User: The target is the endosomal/vacuolar adapter protein YPT35 from Sordariomycetes, possibly just one domain of it: MNIRKRYSEFDEFRRRLVQTFPGFEAAVPALPAKSVISKFRPRFLEKRRAGLQYFLNCIMLNPEFSGSPVLKDFLFN

The starting design is an antibody Fv: VH: EVQLQQSGTVLARPGTSVKMSCKASGYTFTRYYMHWVKQRPGQGLEWIGSIYPRSGRINYKQKFKGKAKLTAVTSASTAYMEVNSLTNEDSAVYYCTRLDTKKGLDYWGQGTLVTVSA VL: DIQMTQTTSSLSASLGDRVTIGCRASQDIIIIFNWYQQKPDGAVRLLIYYIDNLASGVPSRFSGSGSGTHFSLTISNLEQEDIGTYFCHQQGINLSTFGSGTKLEIK

Predicted structure:
């Protein structure tokens, strides 16, 4: 899956997901670091993108989240 | 502590069925897929299928559709697998294992040995 | 279906060696890629999850790497307790696939 979302959109999506599924926060991965000092380094940007892909993969794998309107809104808006 | 305790060794005749169990403890049984894996003597691990106990959603590897039947009893925190029409090819160790969607198959049962012979 | 290929079926190495086990996926669809160890007594445990993360209790001499369709497991200081069979694994949304396994023997 090719992800074209900004970090801030992932952050909002994570907040909405936790709000929508109380009691399932442990199944929601942490987002990768948002270090201000490192944000312009190519290696940091690659690591951040990989971490965001991992986050999304875990969400899509979880049956509680994978069919939800919150996820569909995030992916297709 | 997470534990998956599987039922004991089965000696079965060809053409019969076997139903084996996997009792889970130490976690919320309904919130994780339970997977089943086959290993014939001297062979690798072969995925059979999975069940999500909360919804009853089941996935099978194609070759096991109609051969294996996965069920779960949520009040007993126990997953079951039934293998029908047994042949020598069904002689194997069968594992249950829990899927943590962040880490993978993180806890495994000890295995159930099934031996099919005339 | 995604196929996982481990071209090396067995390896023999000495204590203290650096050992690398490879795995190739037939395609790079969305997956969670892991490594599992099976001890000679049959016990199976998760070693590495999501390519390069150590599972709880796994010694730091184990490491994973890879991207796309090529993945590796490395043991940097082989010990007697590392005898066993190592399986790569992908977890898809509906299906799960193990590689054929690589049996590791000491000397």
């Amino acid at each position: 899956m090719n992800i074209r979302k900004r970090y801030s959109e992932f952050d909002e999506f994570r907040r909405r997901l936790v709000q929508t599924f109380p009691g399932f926060e442990a199944a929601v991965p942490a987002l990768p670091a948002k270090s201000v000092i490192s944000k312009f380094r190519p290696r940091f940007l690659e690591k951040r993108r990989a971490g965001l892909q991992y986050f999304l993969n875990c969400i899509m794998l979880n049956p509680e989240f994978s069919g939800s309107p919150v996820l569909k809104d995030f992916l297709f808006n | 502590e997470v534990q998956l305790q599987q039922s004991g060794t089965v000696l079965a005749r060809p053409g019969t069925s076997v139903k084996m169990s996997c009792k889970a403890s130490g976690y919320t049984f309904t919130r994780y897929y339970m997977h089943w894996v086959k290993q014939r003597p001297g062979q690798g691990l072969e995925w059979i299928g999975s069940i999500y106990p909360r919804s009853g959603r089941i996935n099978y590897k194609q070759k096991f559709k109609g051969k294996a039947k996965l069920t779960a009893v949520t009040s007993a925190s126990t997953a079951y697998m039934e293998v029908n029409s047994l042949t020598n090819e069904d002689s194997a160790v069968y594992y249950c294992t829990r899927l943590d969607t962040k880490k993978g198959l993180d806890y495994w049962g000890q295995g159930t040995l099934v031996t099919v012979s005339a | 279906d995604i196929q996982m290929t481990q071209t090396t079926s067995s390896l023999s190495a000495s204590l203290g060696d650096r050992v690398t086990i490879g795995c190739r996926a037939s395609q790079d669809i969305i997956i969670i890629f892991n490594w599992y160890q099976q001890k000679p007594d049959g016990a199976v445990r998760l070693l590495i999850y999501y390519i390069d993360n150590l599972a709880s209790g796994v010694p730091s001499r184990f490491s994973g790497s890879g991207s796309g369709t090529h993945f590796s497991l490395t043991i940097s200081n082989l010990e007697q307790e590392d005898i066993g069979t190592y399986f790569c694994h992908q977890q898809g949304i509906n299906l799960s696939t193990f590689g054929s396994g690589t049996k590791l023997e000491i000397k």

How does it sit on the target?

Expert: The structures and binding changes here are computed predictions, not observations. Binder residues are marked HC (heavy chain) or LC (light chain), unmarked residues are the target's, and numbering is sequential along each chain.

The Fv covers a mostly helical surface. In CDR-H3, HC Thr101 rests against Leu61 and Asn62. HC Lys102 touches Ala27 and Pro29, hydrogen-bonds to the Ala26 backbone, and bonds to Tyr54 through its own backbone. HC Tyr33 and HC Tyr52 meet Pro63, while Glu64 takes a hydrogen bond from HC Tyr52 and a salt bridge from HC Arg54. HC Arg31 reaches Gly23 and Phe24. LC Ile32 and LC Gln91 contact Leu61, LC Tyr50 meets Tyr54, and LC Ile93 meets Met60.

User: Would HC Y52L be considered an affinity-maturing mutation?

Expert: No, it is predicted to erode affinity severely. This CDR-H2 tyrosine lies against Pro63 and Glu64 and hydrogen-bonds to the latter. The variant cannot be placed reliably, but losing both ring and hydroxyl is a likely cause.

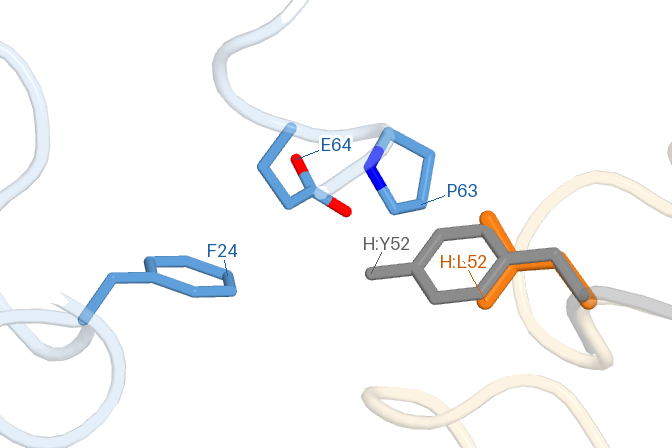
HC Y52L is overlaid on the earlier pose, with the old side chain gray, the new one orange, and target Phe24, Pro63 and Glu64 blue. Dashes in these pictures mark polar contacts in a single prediction; some don't hold up in repeat predictions, and the text doesn't count them.

User: Is HC R57N harmful or helpful to the complex?

Expert: Neither; it is modelled as roughly neutral. This CDR-H2 arginine only grazes Ser66, and asparagine makes no lasting contact, so little seems at stake. The working design stays unchanged.

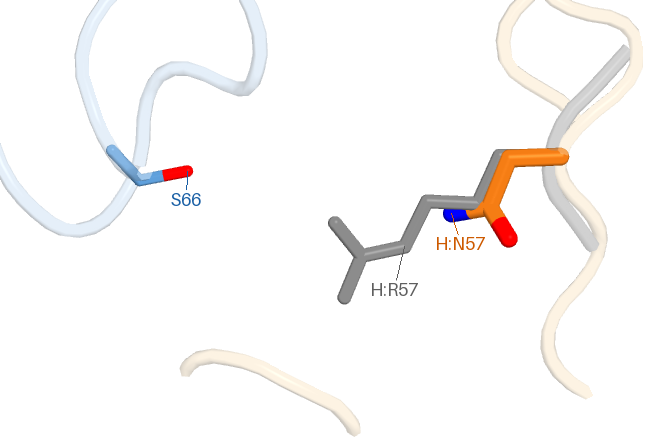
HC R57N is shown with target Ser66.

User: Would HC K102Y outcompete the working design for the target?

Expert: No, it is expected to lose by a wide margin. Lysine fits among Ala26, Ala27, Pro29 and Tyr54, whereas tyrosine leaves the binding geometry uncertain. A broad, rigid ring may not fit where a flexible chain does.

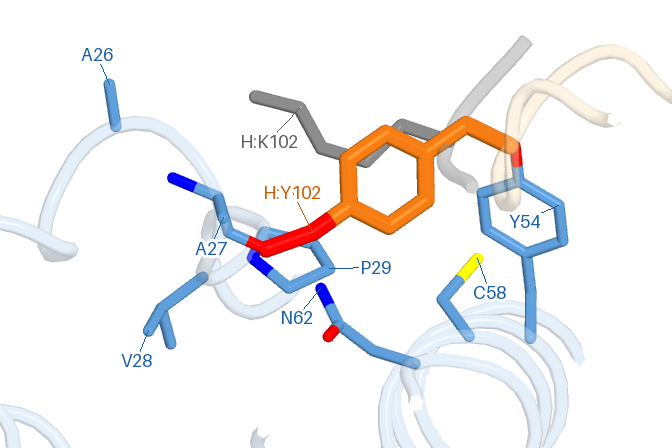
HC K102Y is shown with target Ala26, Ala27, Pro29 and Tyr54.

User: Is binding lost with HC T101L?

Expert: Yes, predicted binding declines. Threonine sits against Leu61 and Asn62, and no dependable pose emerges with leucine. A larger, wholly nonpolar side chain may suit this spot poorly.

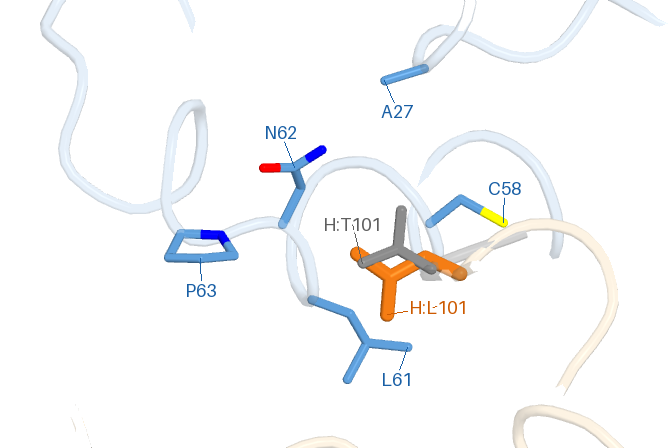
HC T101L is shown with target Ala27, Cys58, Leu61 and Asn62.

User: Tell me plainly whether HC L99H helps or harms binding.

Expert: Neither, really, in the prediction. Neither side chain at this CDR-H3 position holds a contact with the target. LC Ile31 picks up a contact with Leu61 without evident benefit, and HC Leu99 stays.

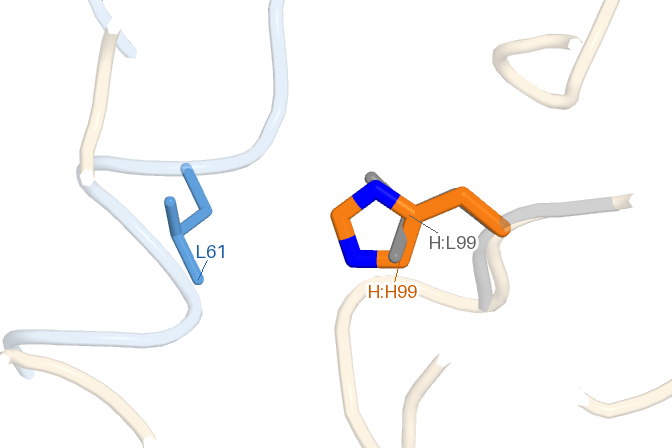
HC L99H is shown with target Leu61.

User: Does HC Y33V sacrifice binding strength?

Expert: No, computed strength improves, and the mutation enters the working design. Valine in CDR-H1 touches Pro63 as tyrosine does, while LC Ile31 gains contact with Leu61. The smaller residue may let the Fv settle better, but that same gain accompanies the neutral HC L99H, so the contacts don't fully explain it.

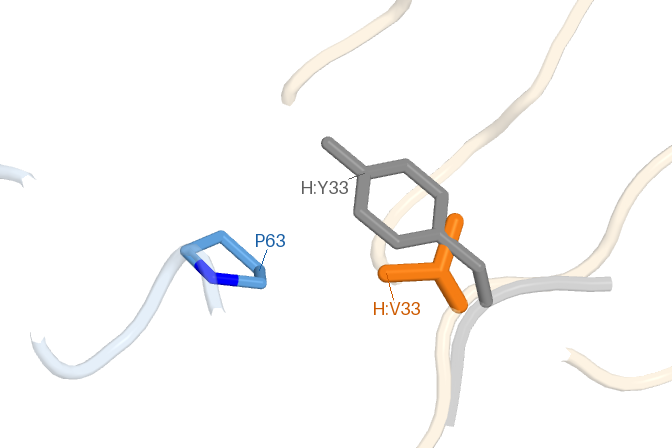
HC Y33V is shown with target Pro63.

User: Would HC K102P count as affinity maturation?

Expert: No, it erodes predicted affinity. Proline touches Tyr54 and Cys58 but gives up lysine's contacts with Ala27 and Pro29 and both hydrogen bonds. Proline has no backbone NH to donate, which may explain the lost bond to Tyr54.

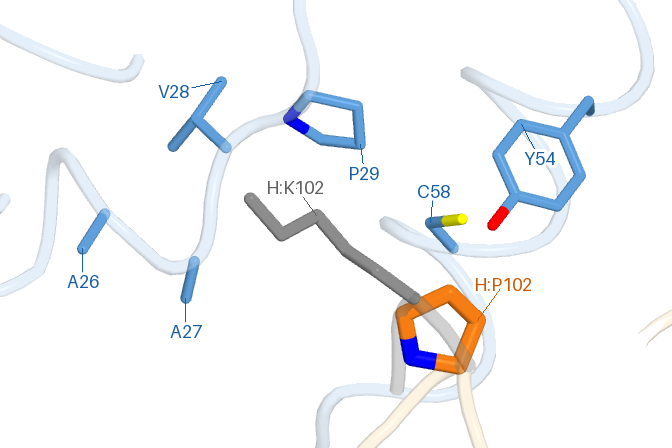
HC K102P is shown with target Ala26, Pro29, Tyr54 and Cys58.

User: With HC Val33 in place, is HC R57N harmful or helpful?

Expert: Again it is predicted to be about neutral, and it is not kept. Arginine just brushes Pro63 and Ser66, and asparagine engages neither, suggesting a peripheral position.

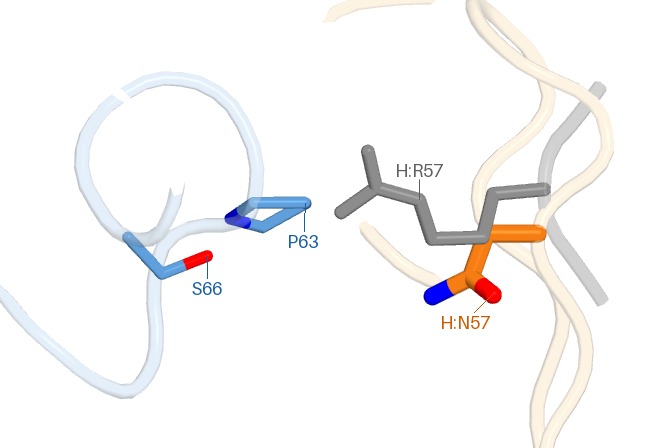
HC R57N is shown with target Pro63 and Ser66.

User: Would HC T101A outcompete the working design?

Expert: No, by the prediction it would plausibly lose. Alanine still touches Leu61 and Asn62, so the contacts offer no clear reason. It may fill the space less well than threonine or miss its polar group.

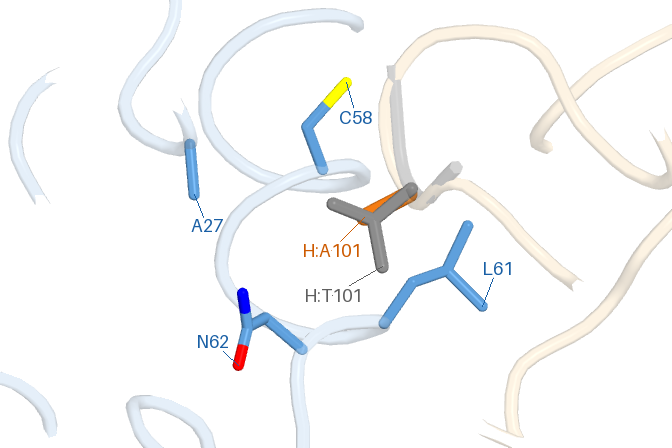
HC T101A is shown with target Ala27, Cys58, Leu61 and Asn62.

User: In the next round, is binding lost with LC I31S?

Expert: No, modelled binding is preserved. This CDR-L1 isoleucine leans on Leu61 and bonds through its backbone to Asn57, which serine only skims. LC Ile32 also loses Leu61, but LC Tyr50 gains a hydrogen bond to the Ala50 backbone, perhaps compensating. The working design keeps isoleucine.

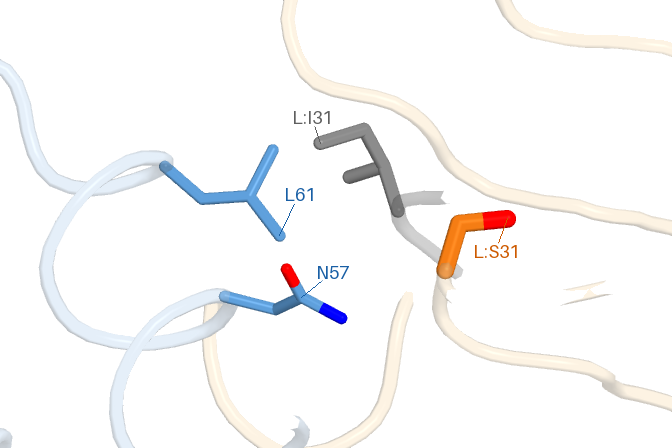
LC I31S is shown with target Asn57 and Leu61.

User: Tell me plainly whether LC I31L helps or harms.

Expert: It helps predicted binding and is carried forward. Leucine retains the backbone bond to Asn57 and the Leu61 contact, and now also nestles against Asn57. The two side chains are isomers, so the benefit probably comes from shape, with leucine branching farther from the backbone.

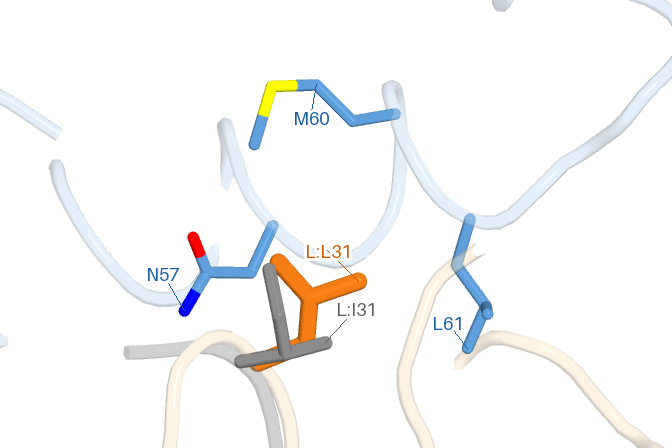
LC I31L is shown with target Asn57, Met60 and Leu61.

User: Does HC T101N sacrifice binding strength?

Expert: No, strength is expected to improve, and asparagine joins the working design. It keeps threonine's contacts with Leu61 and Asn62, adds Ala27, and hydrogen-bonds to the backbones of Ala27 and Cys58. Its short amide appears to have the reach to bridge these two stretches of the target.

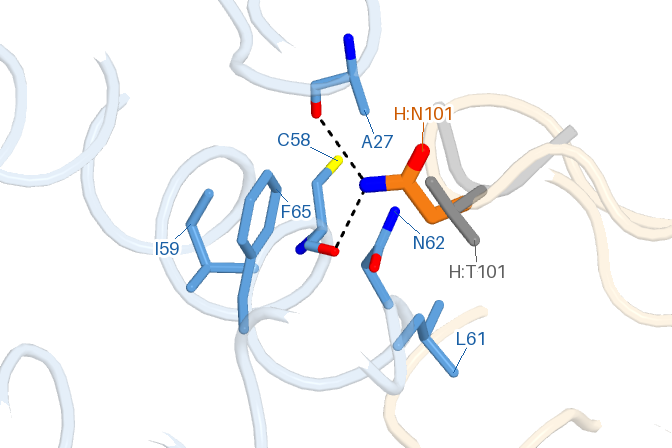
HC T101N is shown with target Ala27, Cys58, Leu61 and Asn62.

User: Would HC N101K be an affinity-maturing change?

Expert: No, computed affinity falls sharply, and the variant has no trustworthy pose. Long, charged lysine probably cannot fit this site or reproduce asparagine's bonds to Ala27 and Cys58.

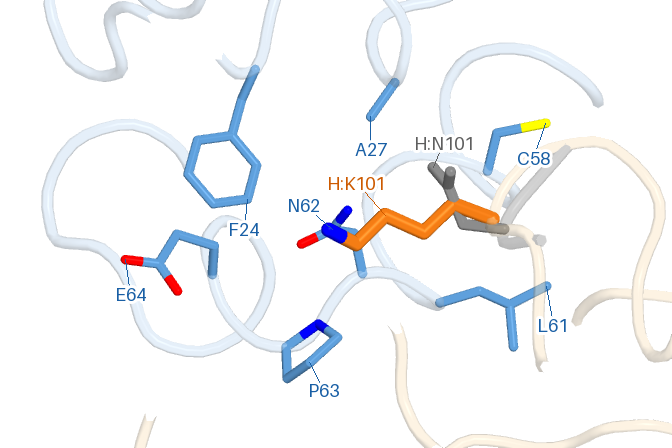
HC N101K is overlaid on the earlier pose with target Ala27, Cys58, Leu61 and Asn62.

User: Is HC K102M harmful or helpful to the complex?

Expert: Neither; the prediction is roughly level, so lysine stays. Methionine loses the bond to Ala26 but touches Ala27 and keeps Pro29, Cys58 and the backbone bond to Tyr54. Taken with the tyrosine and proline rounds, this suggests that a flexible chain and that backbone bond matter more than charge.

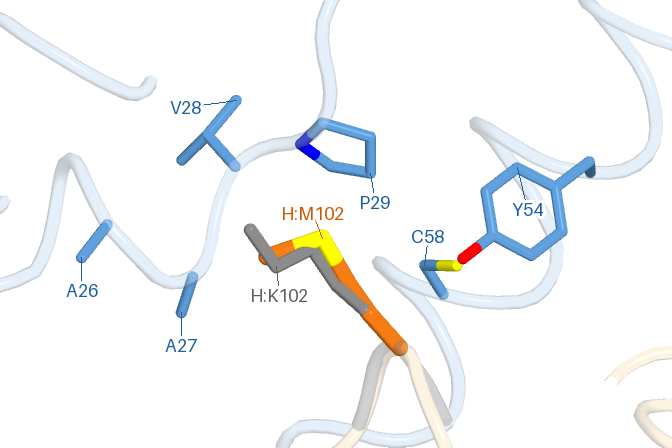
HC K102M is shown with target Ala26, Ala27, Pro29, Tyr54 and Cys58.

User: Would LC L31Q outcompete the working design?

Expert: No, it is predicted to lose. Leucine now lies against Asn57, Met60 and Leu61, with its backbone bonded to Asn57, whereas glutamine merely grazes Asn57. HC Lys102 gains contact with Ala27, apparently too little to offset the lost nonpolar fit and hydrogen bond.

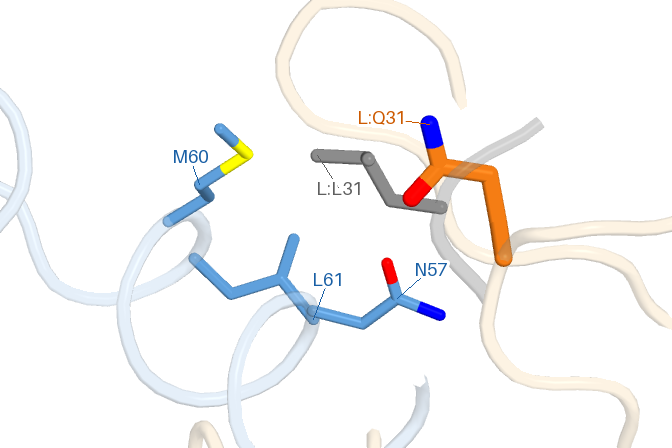
LC L31Q is shown with target Asn57, Met60 and Leu61.

User: Which design comes out best overall?

Expert: The one carrying HC Y33V, LC I31L and HC T101N. It is predicted to bind far better than the start, with a confidently modelled interface. Its sequence is: VH: EVQLQQSGTVLARPGTSVKMSCKASGYTFTRYVMHWVKQRPGQGLEWIGSIYPRSGRINYKQKFKGKAKLTAVTSASTAYMEVNSLTNEDSAVYYCTRLDNKKGLDYWGQGTLVTVSA VL: DIQMTQTTSSLSASLGDRVTIGCRASQDIILIFNWYQQKPDGAVRLLIYYIDNLASGVPSRFSGSGSGTHFSLTISNLEQEDIGTYFCHQQGINLSTFGSGTKLEIK

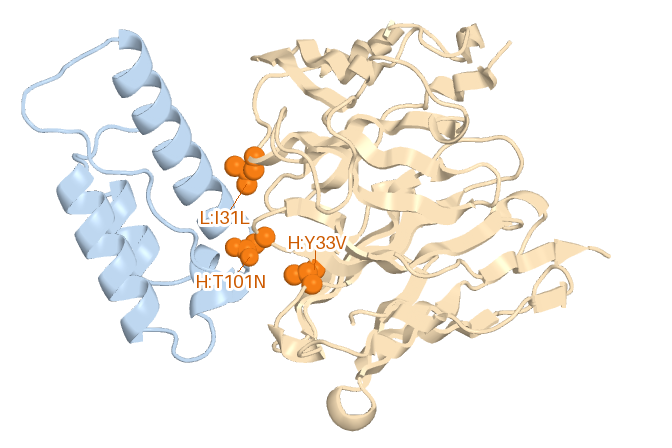
The final complex shows the target in pale blue and the binder in pale orange, with side chains that differ from the start as orange spheres.

User: What does this target want from a binder?

Expert: The predictions favor a short amide at HC 101, where asparagine bonds to the Ala27 and Cys58 backbones, and a long, flexible lysine or methionine at HC 102, beside Pro29 and Cys58. They favor leucine at LC 31 against Asn57, Met60 and Leu61, and compact valine at HC 33 on Pro63. At HC 52 they favor tyrosine, which covers Pro63 and bonds to Glu64.

HC Arg31 at Gly23 and Phe24, the HC Arg54 salt bridge to Glu64, LC Tyr50 on Tyr54, and LC Ile32 and LC Gln91 on Leu61 complete the modelled interface, though no round tests them. The mutations tried at HC 57 and HC 99 make little difference.

The predictions argue against leucine at HC 52; alanine, leucine or lysine at HC 101; tyrosine or proline at HC 102; and glutamine in place of leucine at LC 31.